# Editing a nanobody against Hydra acylphosphatase

Our target is acylphosphatase from *Hydra vulgaris*.

Target sequence: MASPGYNVTVFFEVFGKVQNVFFRKYTQKNARILGLTGWVMNTKENTVVGVIQGNEESVNKMKQWLTNEGSPKSKIEKCLFREEIASSFNTFDIRK

Starting nanobody, numbered sequentially along the chain: EVQLVESGGGLVQAGGSLRLSCVASGITVDTSVLAWYRQPPGNERDWVATIYRETIFYADSVKGRFTVSRDNAKNTLYLQMNSLEPEDTATYYCWDYGEAIWGQGTLVTVSS

Folding the sequences together gives this model.
């Protein structure tokens, strides 16, 4: 159970070599380790988009991972974040 | 084939309201990651809002004035624009992140 006043919801879009490098799998793994909910999917413009939701500390750690690390074979060129308050997810899923 | 068709643009006085529609085919607005963008004359496209399910993100410049909604039965995404300002003048586009598809756009002109 998370404190209701501390949940942060962030939409992200990651640009670079981020498809066909297991990026979504590693994103899901890291989100789950951090206790985040949300989803991730590939786009036809060769980016990865998704939403992460959870406490501010965990969201910030995930933003750092998405910006600076990614999956082992990925090369991250840019990451965009858009924030909102007051939404909830129950799981973190990979979408098609 | 995925297709997005915007409508509802027009000329409106500052302070007025318009509702834009984006009719989708080939995707389901309920389960798609969709956005509204706008392109002011002579400028690049600016992000306006993103919606997935119950989660909506708005650009700071439109918060409190614009509302995104959808009608799943009509497979249509809406943008309700209130308290319009001349700076809102732009061609408005519907965007689907998954398919990377733009609509043709609908022009909104806000006069002082």

Every structure and outcome we discuss is a model's prediction, and none has been checked by experiment.

## 1. A100S

We begin with A100S, which ranks about level with the starting design, so the start remains our incumbent. The nanobody's Ala100, in CDR3, rests against target Lys44 and Glu45. Serine keeps that fit and hydrogen-bonds to their backbone. Meanwhile, nanobody Thr31 loses its backbone hydrogen bond to target Arg95, which may offset any benefit.

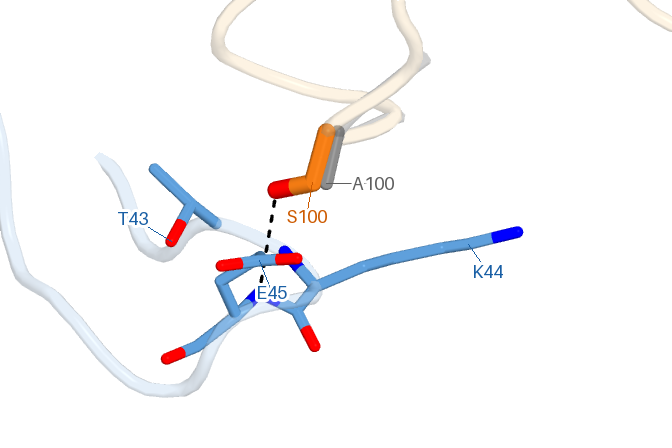
A100S beside target Thr43, Lys44 and Glu45, with the old side chain gray, the new one orange and target residues blue. Each close-up shows one of several predicted models, with close polar atoms joined by dashes; the description keeps to bonds found in a majority of the models.

## 2. Y52R

Y52R ranks far worse, and we discard it. Tyr52, in CDR2, lies against target Trp39, Phe89 and Arg95. With arginine, the model cannot place the nanobody reliably. Plausibly, a positive charge is unwelcome in this largely aromatic patch, next to the target's own arginine.

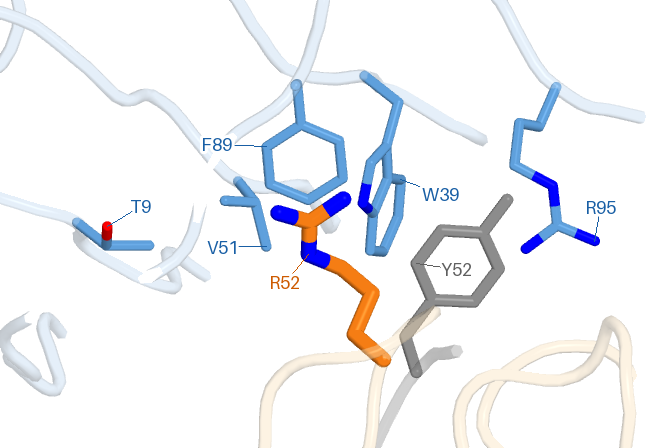
Y52R laid onto the earlier pose, near target Trp39, Phe89 and Arg95.

## 3. F57I

F57I underperforms in silico, so phenylalanine stays. This CDR2 ring spreads across the target's strands, touching Thr9, Val10, Phe11, Val51, Arg82, Glu83 and Glu84. The isoleucine variant has no dependable docking arrangement. It is still hydrophobic, so shape probably matters: a branched chain cannot cover what a flat ring does.

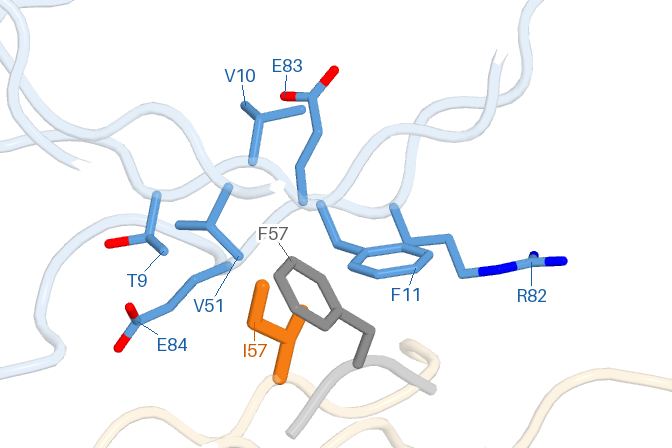
F57I among target Thr9, Val10, Phe11, Val51 and Arg82 to Glu84.

## 4. Y52M

With Y52M the ranking is essentially unchanged, and the incumbent stays. Methionine keeps tyrosine's contacts with target Trp39 and Arg95 but gives up Phe89, while nanobody Arg53 comes close to the like-charged target Arg95. Apparently position 52 can do without a ring when the replacement is nonpolar.

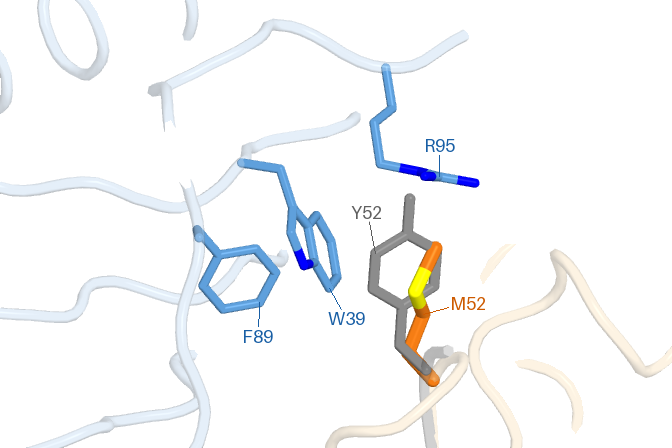
Y52M with target Trp39, Phe89 and Arg95.

## 5. G98R

G98R outperforms the incumbent in silico and takes its place. Gly98, in CDR3, offers a backbone-to-backbone hydrogen bond with target Lys44. Arginine preserves it, leans on target Met41 and hydrogen-bonds to the backbone of target Lys96. Its long stem and polar tip seem to reach surface that glycine leaves unused, although the pose also shifts, which may contribute.

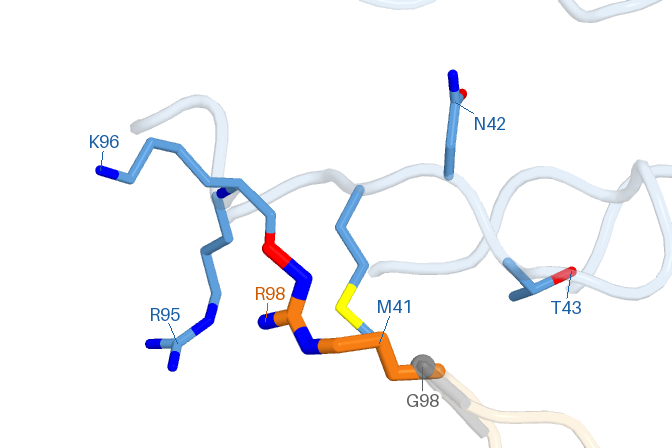
G98R with target Met41, Asn42, Thr43, Arg95 and Lys96.

## 6. A100I

Next comes A100I, which ranks far worse and is dropped. Alanine fits against target Lys44 and Glu45, whereas isoleucine leaves the model unsure where the nanobody sits. Since serine is tolerated, the likely problem is too much bulk against this target loop.

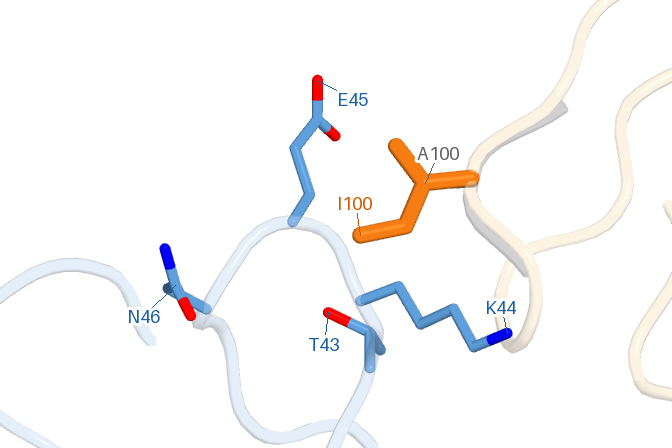
A100I laid onto the earlier pose, beside target Thr43 to Asn46.

## 7. Y58W

Y58W ranks better and becomes the incumbent, joining G98R. This CDR2 position is at the edge of the interface, where tyrosine and tryptophan alike only graze target Glu84. The contacts do not explain the gain.

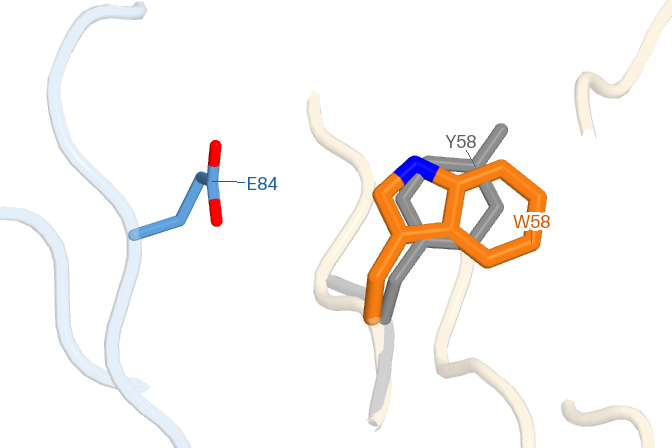
Y58W near target Glu84.

## 8. Y52L and I56N

Together, Y52L and I56N outperform the incumbent in silico, and we carry both forward. Of tyrosine's target partners, leucine keeps Trp39 and releases Phe89 and Arg95. Position 56, also in CDR2, only brushes target Glu84 before and after.

Now watch the unedited nanobody residue Glu54. It gains contact with target Phe89, a salt bridge with Arg95 and a backbone hydrogen bond to Ser87. Perhaps removing the ring makes room for it, but we cannot divide the credit between the edits.

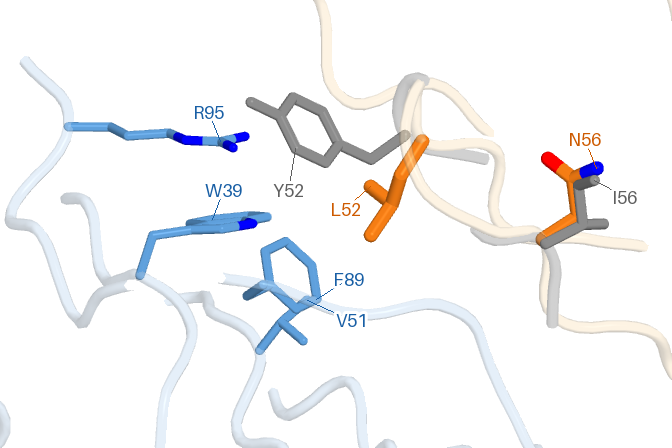
Y52L and I56N, with target Trp39, Val51, Phe89 and Arg95.

## 9. A100S

On this new background, A100S makes no real difference to the ranking, so we keep alanine. Serine again nestles against target Lys44 and Glu45, this time hydrogen-bonding to the Glu45 backbone. An added hydrogen bond need not help, perhaps because it merely replaces one with water.

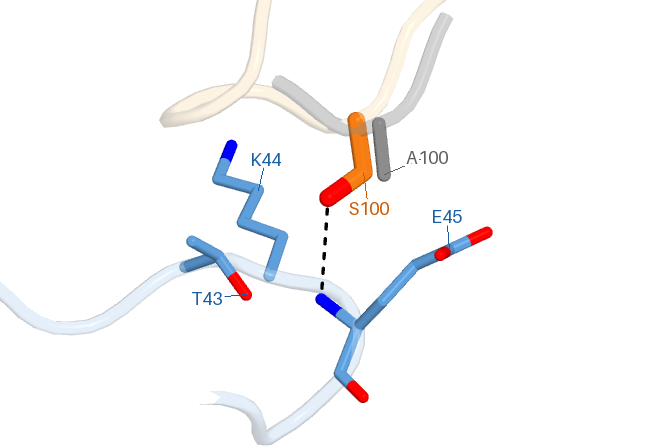
A100S next to target Thr43, Lys44 and Glu45.

## 10. T55A and A100S

Pairing T55A with A100S gives roughly a tie, and neither is kept. Thr55, in CDR2, rests on target Ala86, which the shorter alanine hardly reaches. Ser100 holds alanine's place and hydrogen-bonds to the backbone of target Lys44 and Glu45. The edits may both be neutral, or small effects may cancel.

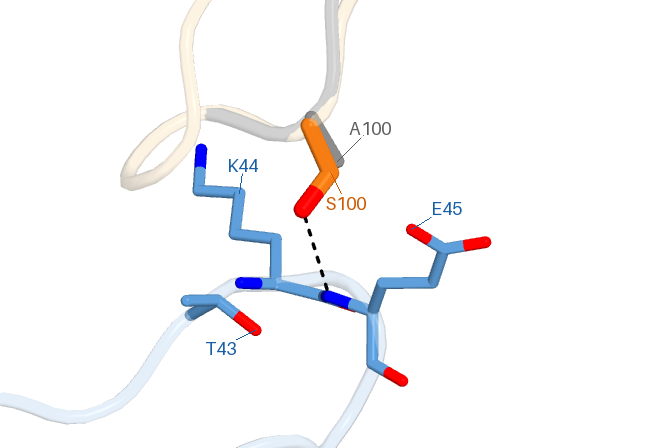
The A100S edit of this pair, with target Thr43, Lys44 and Glu45.

## 11. V33A and A100S

V33A with A100S ranks about the same as the incumbent, which stays. Val33, in CDR1, meets target Trp39 and Met41, and alanine nearly loses both. Ser100 repeats its bonds to the target loop's backbone, and nanobody Tyr97 gains contact with target Val49. Valine seems dispensable, at least alongside these changes.

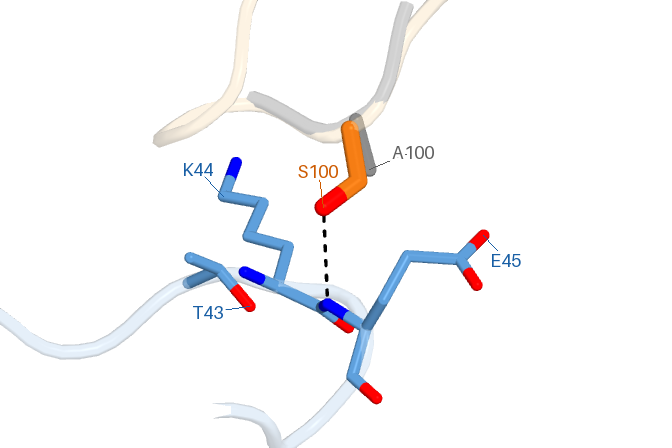
A100S from this pair, alongside target Thr43, Lys44 and Glu45.

## 12. T55A

On its own, T55A leaves the ranking much as it is, and we retain threonine. The contact with target Ala86 gives way to a faint one with target Thr9, and nanobody Glu54 loses its backbone hydrogen bond to target Ser87. Neither lost interaction appears essential.

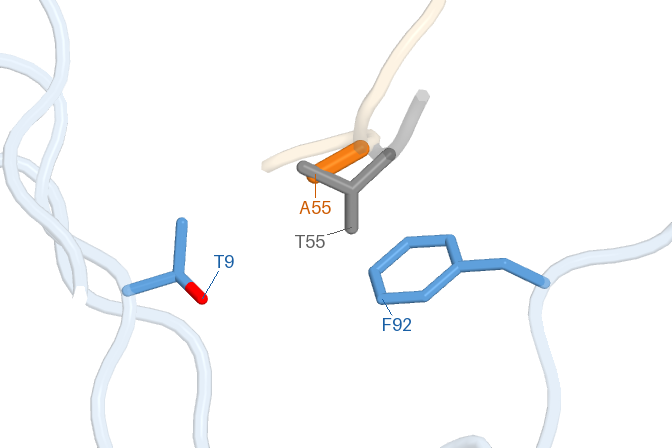
T55A near target Thr9 and Phe92, with the old binder laid onto the new pose.

## 13. Y97S

Y97S underperforms in silico by a wide margin and is set aside. Tyr97, in CDR3, presses against target Phe11, and with serine no trustworthy pose emerges. Serine has a hydroxyl but no ring, which suggests that tyrosine's broad aromatic surface is what counts.

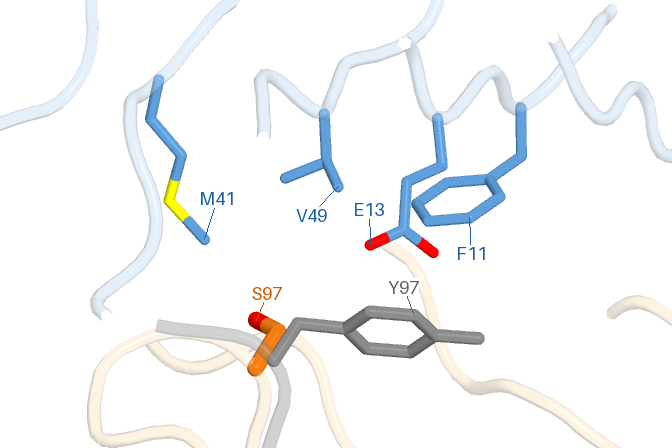
Y97S laid onto the earlier pose, with target Phe11, Glu13, Met41 and Val49.

## 14. A100K

A100K ranks far worse, so alanine stays. Its snug contact with target Lys44 and Glu45 gives way to an uncertain placement of the whole nanobody. Repulsion from target Lys44 may contribute, but uncharged isoleucine also fares badly, making size the simpler explanation.

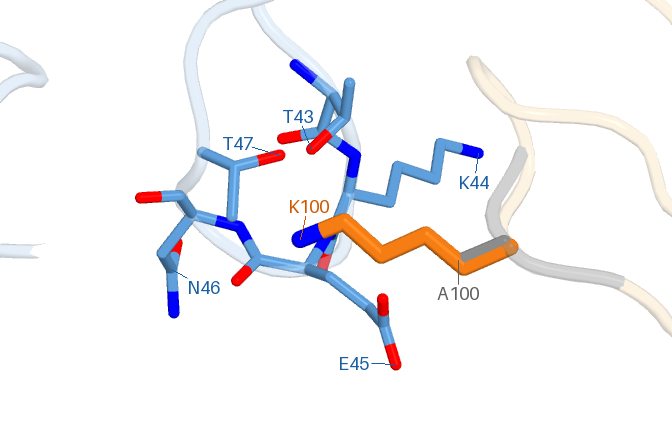
A100K laid onto the earlier pose, beside target Thr43 to Thr47.

## 15. T55E and Y97H

The combination of T55E and Y97H ranks far worse, and we keep neither. Position 55 leaves target Ala86, with the glutamate forming a salt bridge to target Arg95 and a backbone hydrogen bond with Lys96. His97 still touches target Phe11 and now hydrogen-bonds to target Glu84.

These contacts sound attractive, but they belong to a different pose. A smaller, more polar ring at 97 may anchor the original pose poorly, though either edit could be responsible.

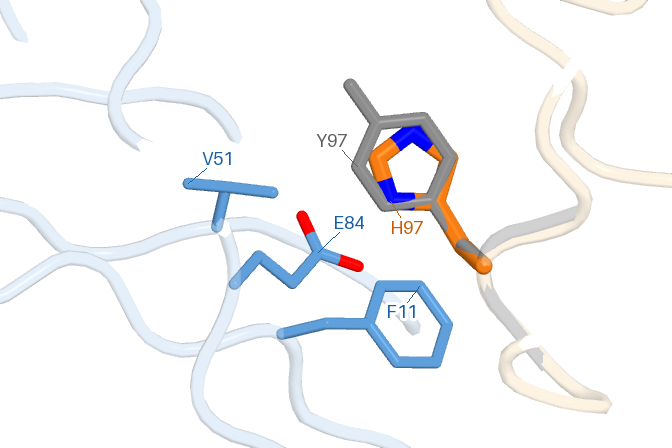
Y97H with target Phe11, Val51 and Glu84, the old binder laid onto the new pose.

## 16. N56Q and F57W

N56Q with F57W underperforms in silico, leaving the incumbent in place. Gln56, like asparagine, just skims target Glu84. Trp57 covers much of phenylalanine's patch, trading target Val10 for Val51 and hydrogen-bonding to the backbone of target Thr9 and Arg82.

Elsewhere, nanobody Glu54 loses its links to target Ser87, Phe89 and Arg95. Nanobody Thr31 regains its backbone bond to that arginine, but nanobody Arg98 brings a like charge close to it. The larger ring may displace CDR2, although this step does not isolate it.

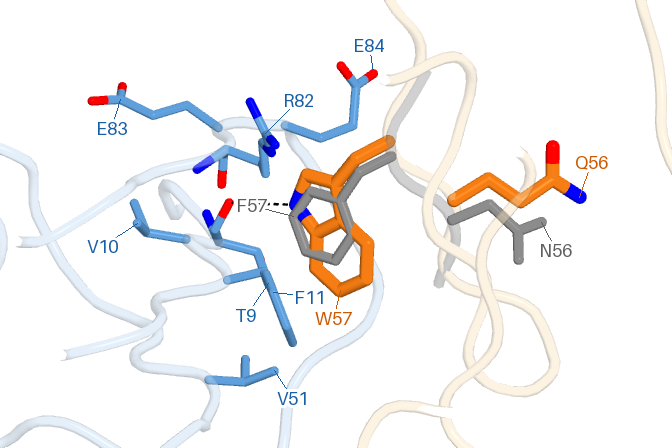
F57W and N56Q, with target Thr9, Val10, Phe11, Val51 and Arg82 to Glu84.

## 17. T50I

For T50I the result is about even, and threonine stays. Thr50, in CDR2, touches target Phe11. Isoleucine does too, and also reaches target Arg82. There seems to be room for the extra nonpolar bulk, but little reward.

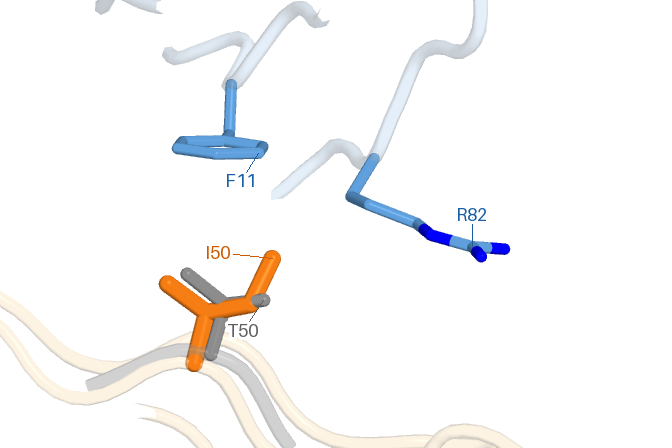
T50I with target Phe11 and Arg82.

## 18. L52V

L52V ranks alongside the incumbent without displacing it. Valine, like leucine, sits against target Trp39, so a shorter nonpolar side chain appears sufficient here.

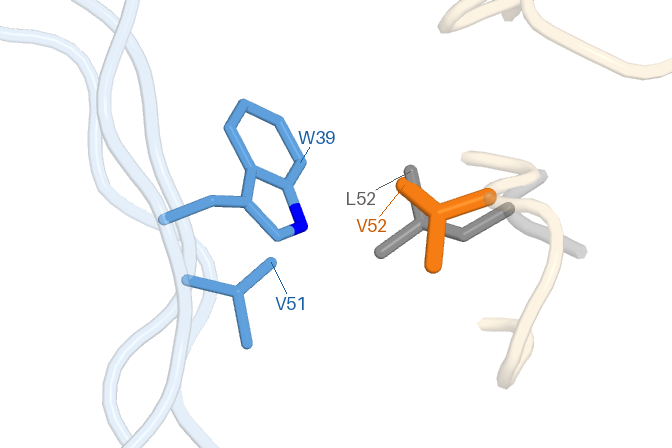
L52V with target Trp39 and Val51.

## What this target wants

The best design is the incumbent from step 8, carrying Y52L, I56N, Y58W and G98R. It ranks far better than the start, and its interface is predicted with confidence.

Final sequence: EVQLVESGGGLVQAGGSLRLSCVASGITVDTSVLAWYRQPPGNERDWVATILRETNFWADSVKGRFTVSRDNAKNTLYLQMNSLEPEDTATYYCWDYREAIWGQGTLVTVSS

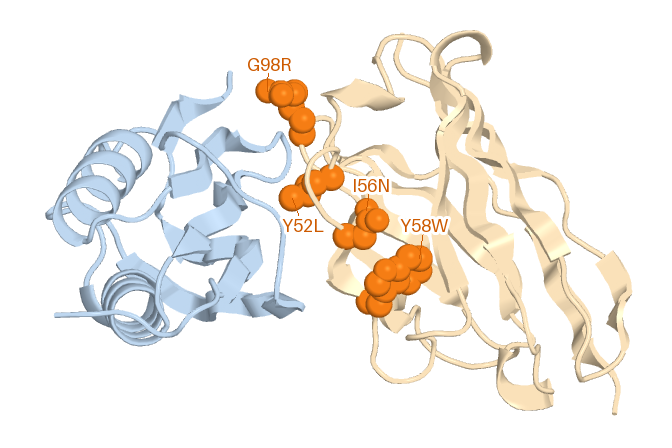
The final complex, with the target pale blue, the binder pale orange and side chains that differ from the start as orange spheres.

The predictions favor aromatic anchors around target Phe11: the nanobody's Phe57 across the strands, and its Tyr97. At nanobody position 52, they favor an uncharged, hydrophobic side chain against target Trp39. Leucine there, together with Asn56, accompanies a salt bridge from nanobody Glu54 to target Arg95.

In CDR3, they favor arginine at 98, reaching target Met41 and the Lys96 backbone, and a small alanine or serine at 100 against target Lys44 and Glu45. Tryptophan is preferred at 58, for reasons unclear. Nanobody positions 33, 50 and 55 tolerate the conservative edits tried.

Other modelled contacts go untested: nanobody Trp47 and Trp95 meet target Arg82 and Glu45, respectively, while nanobody Lys63 and Glu99 form salt bridges with target Glu84 and Lys44.

The predictions argue against arginine at 52, bulk at 100 and removing the ring at 57 or 97. Trp57 and His97 are also doubtful, though each appears only with a second edit.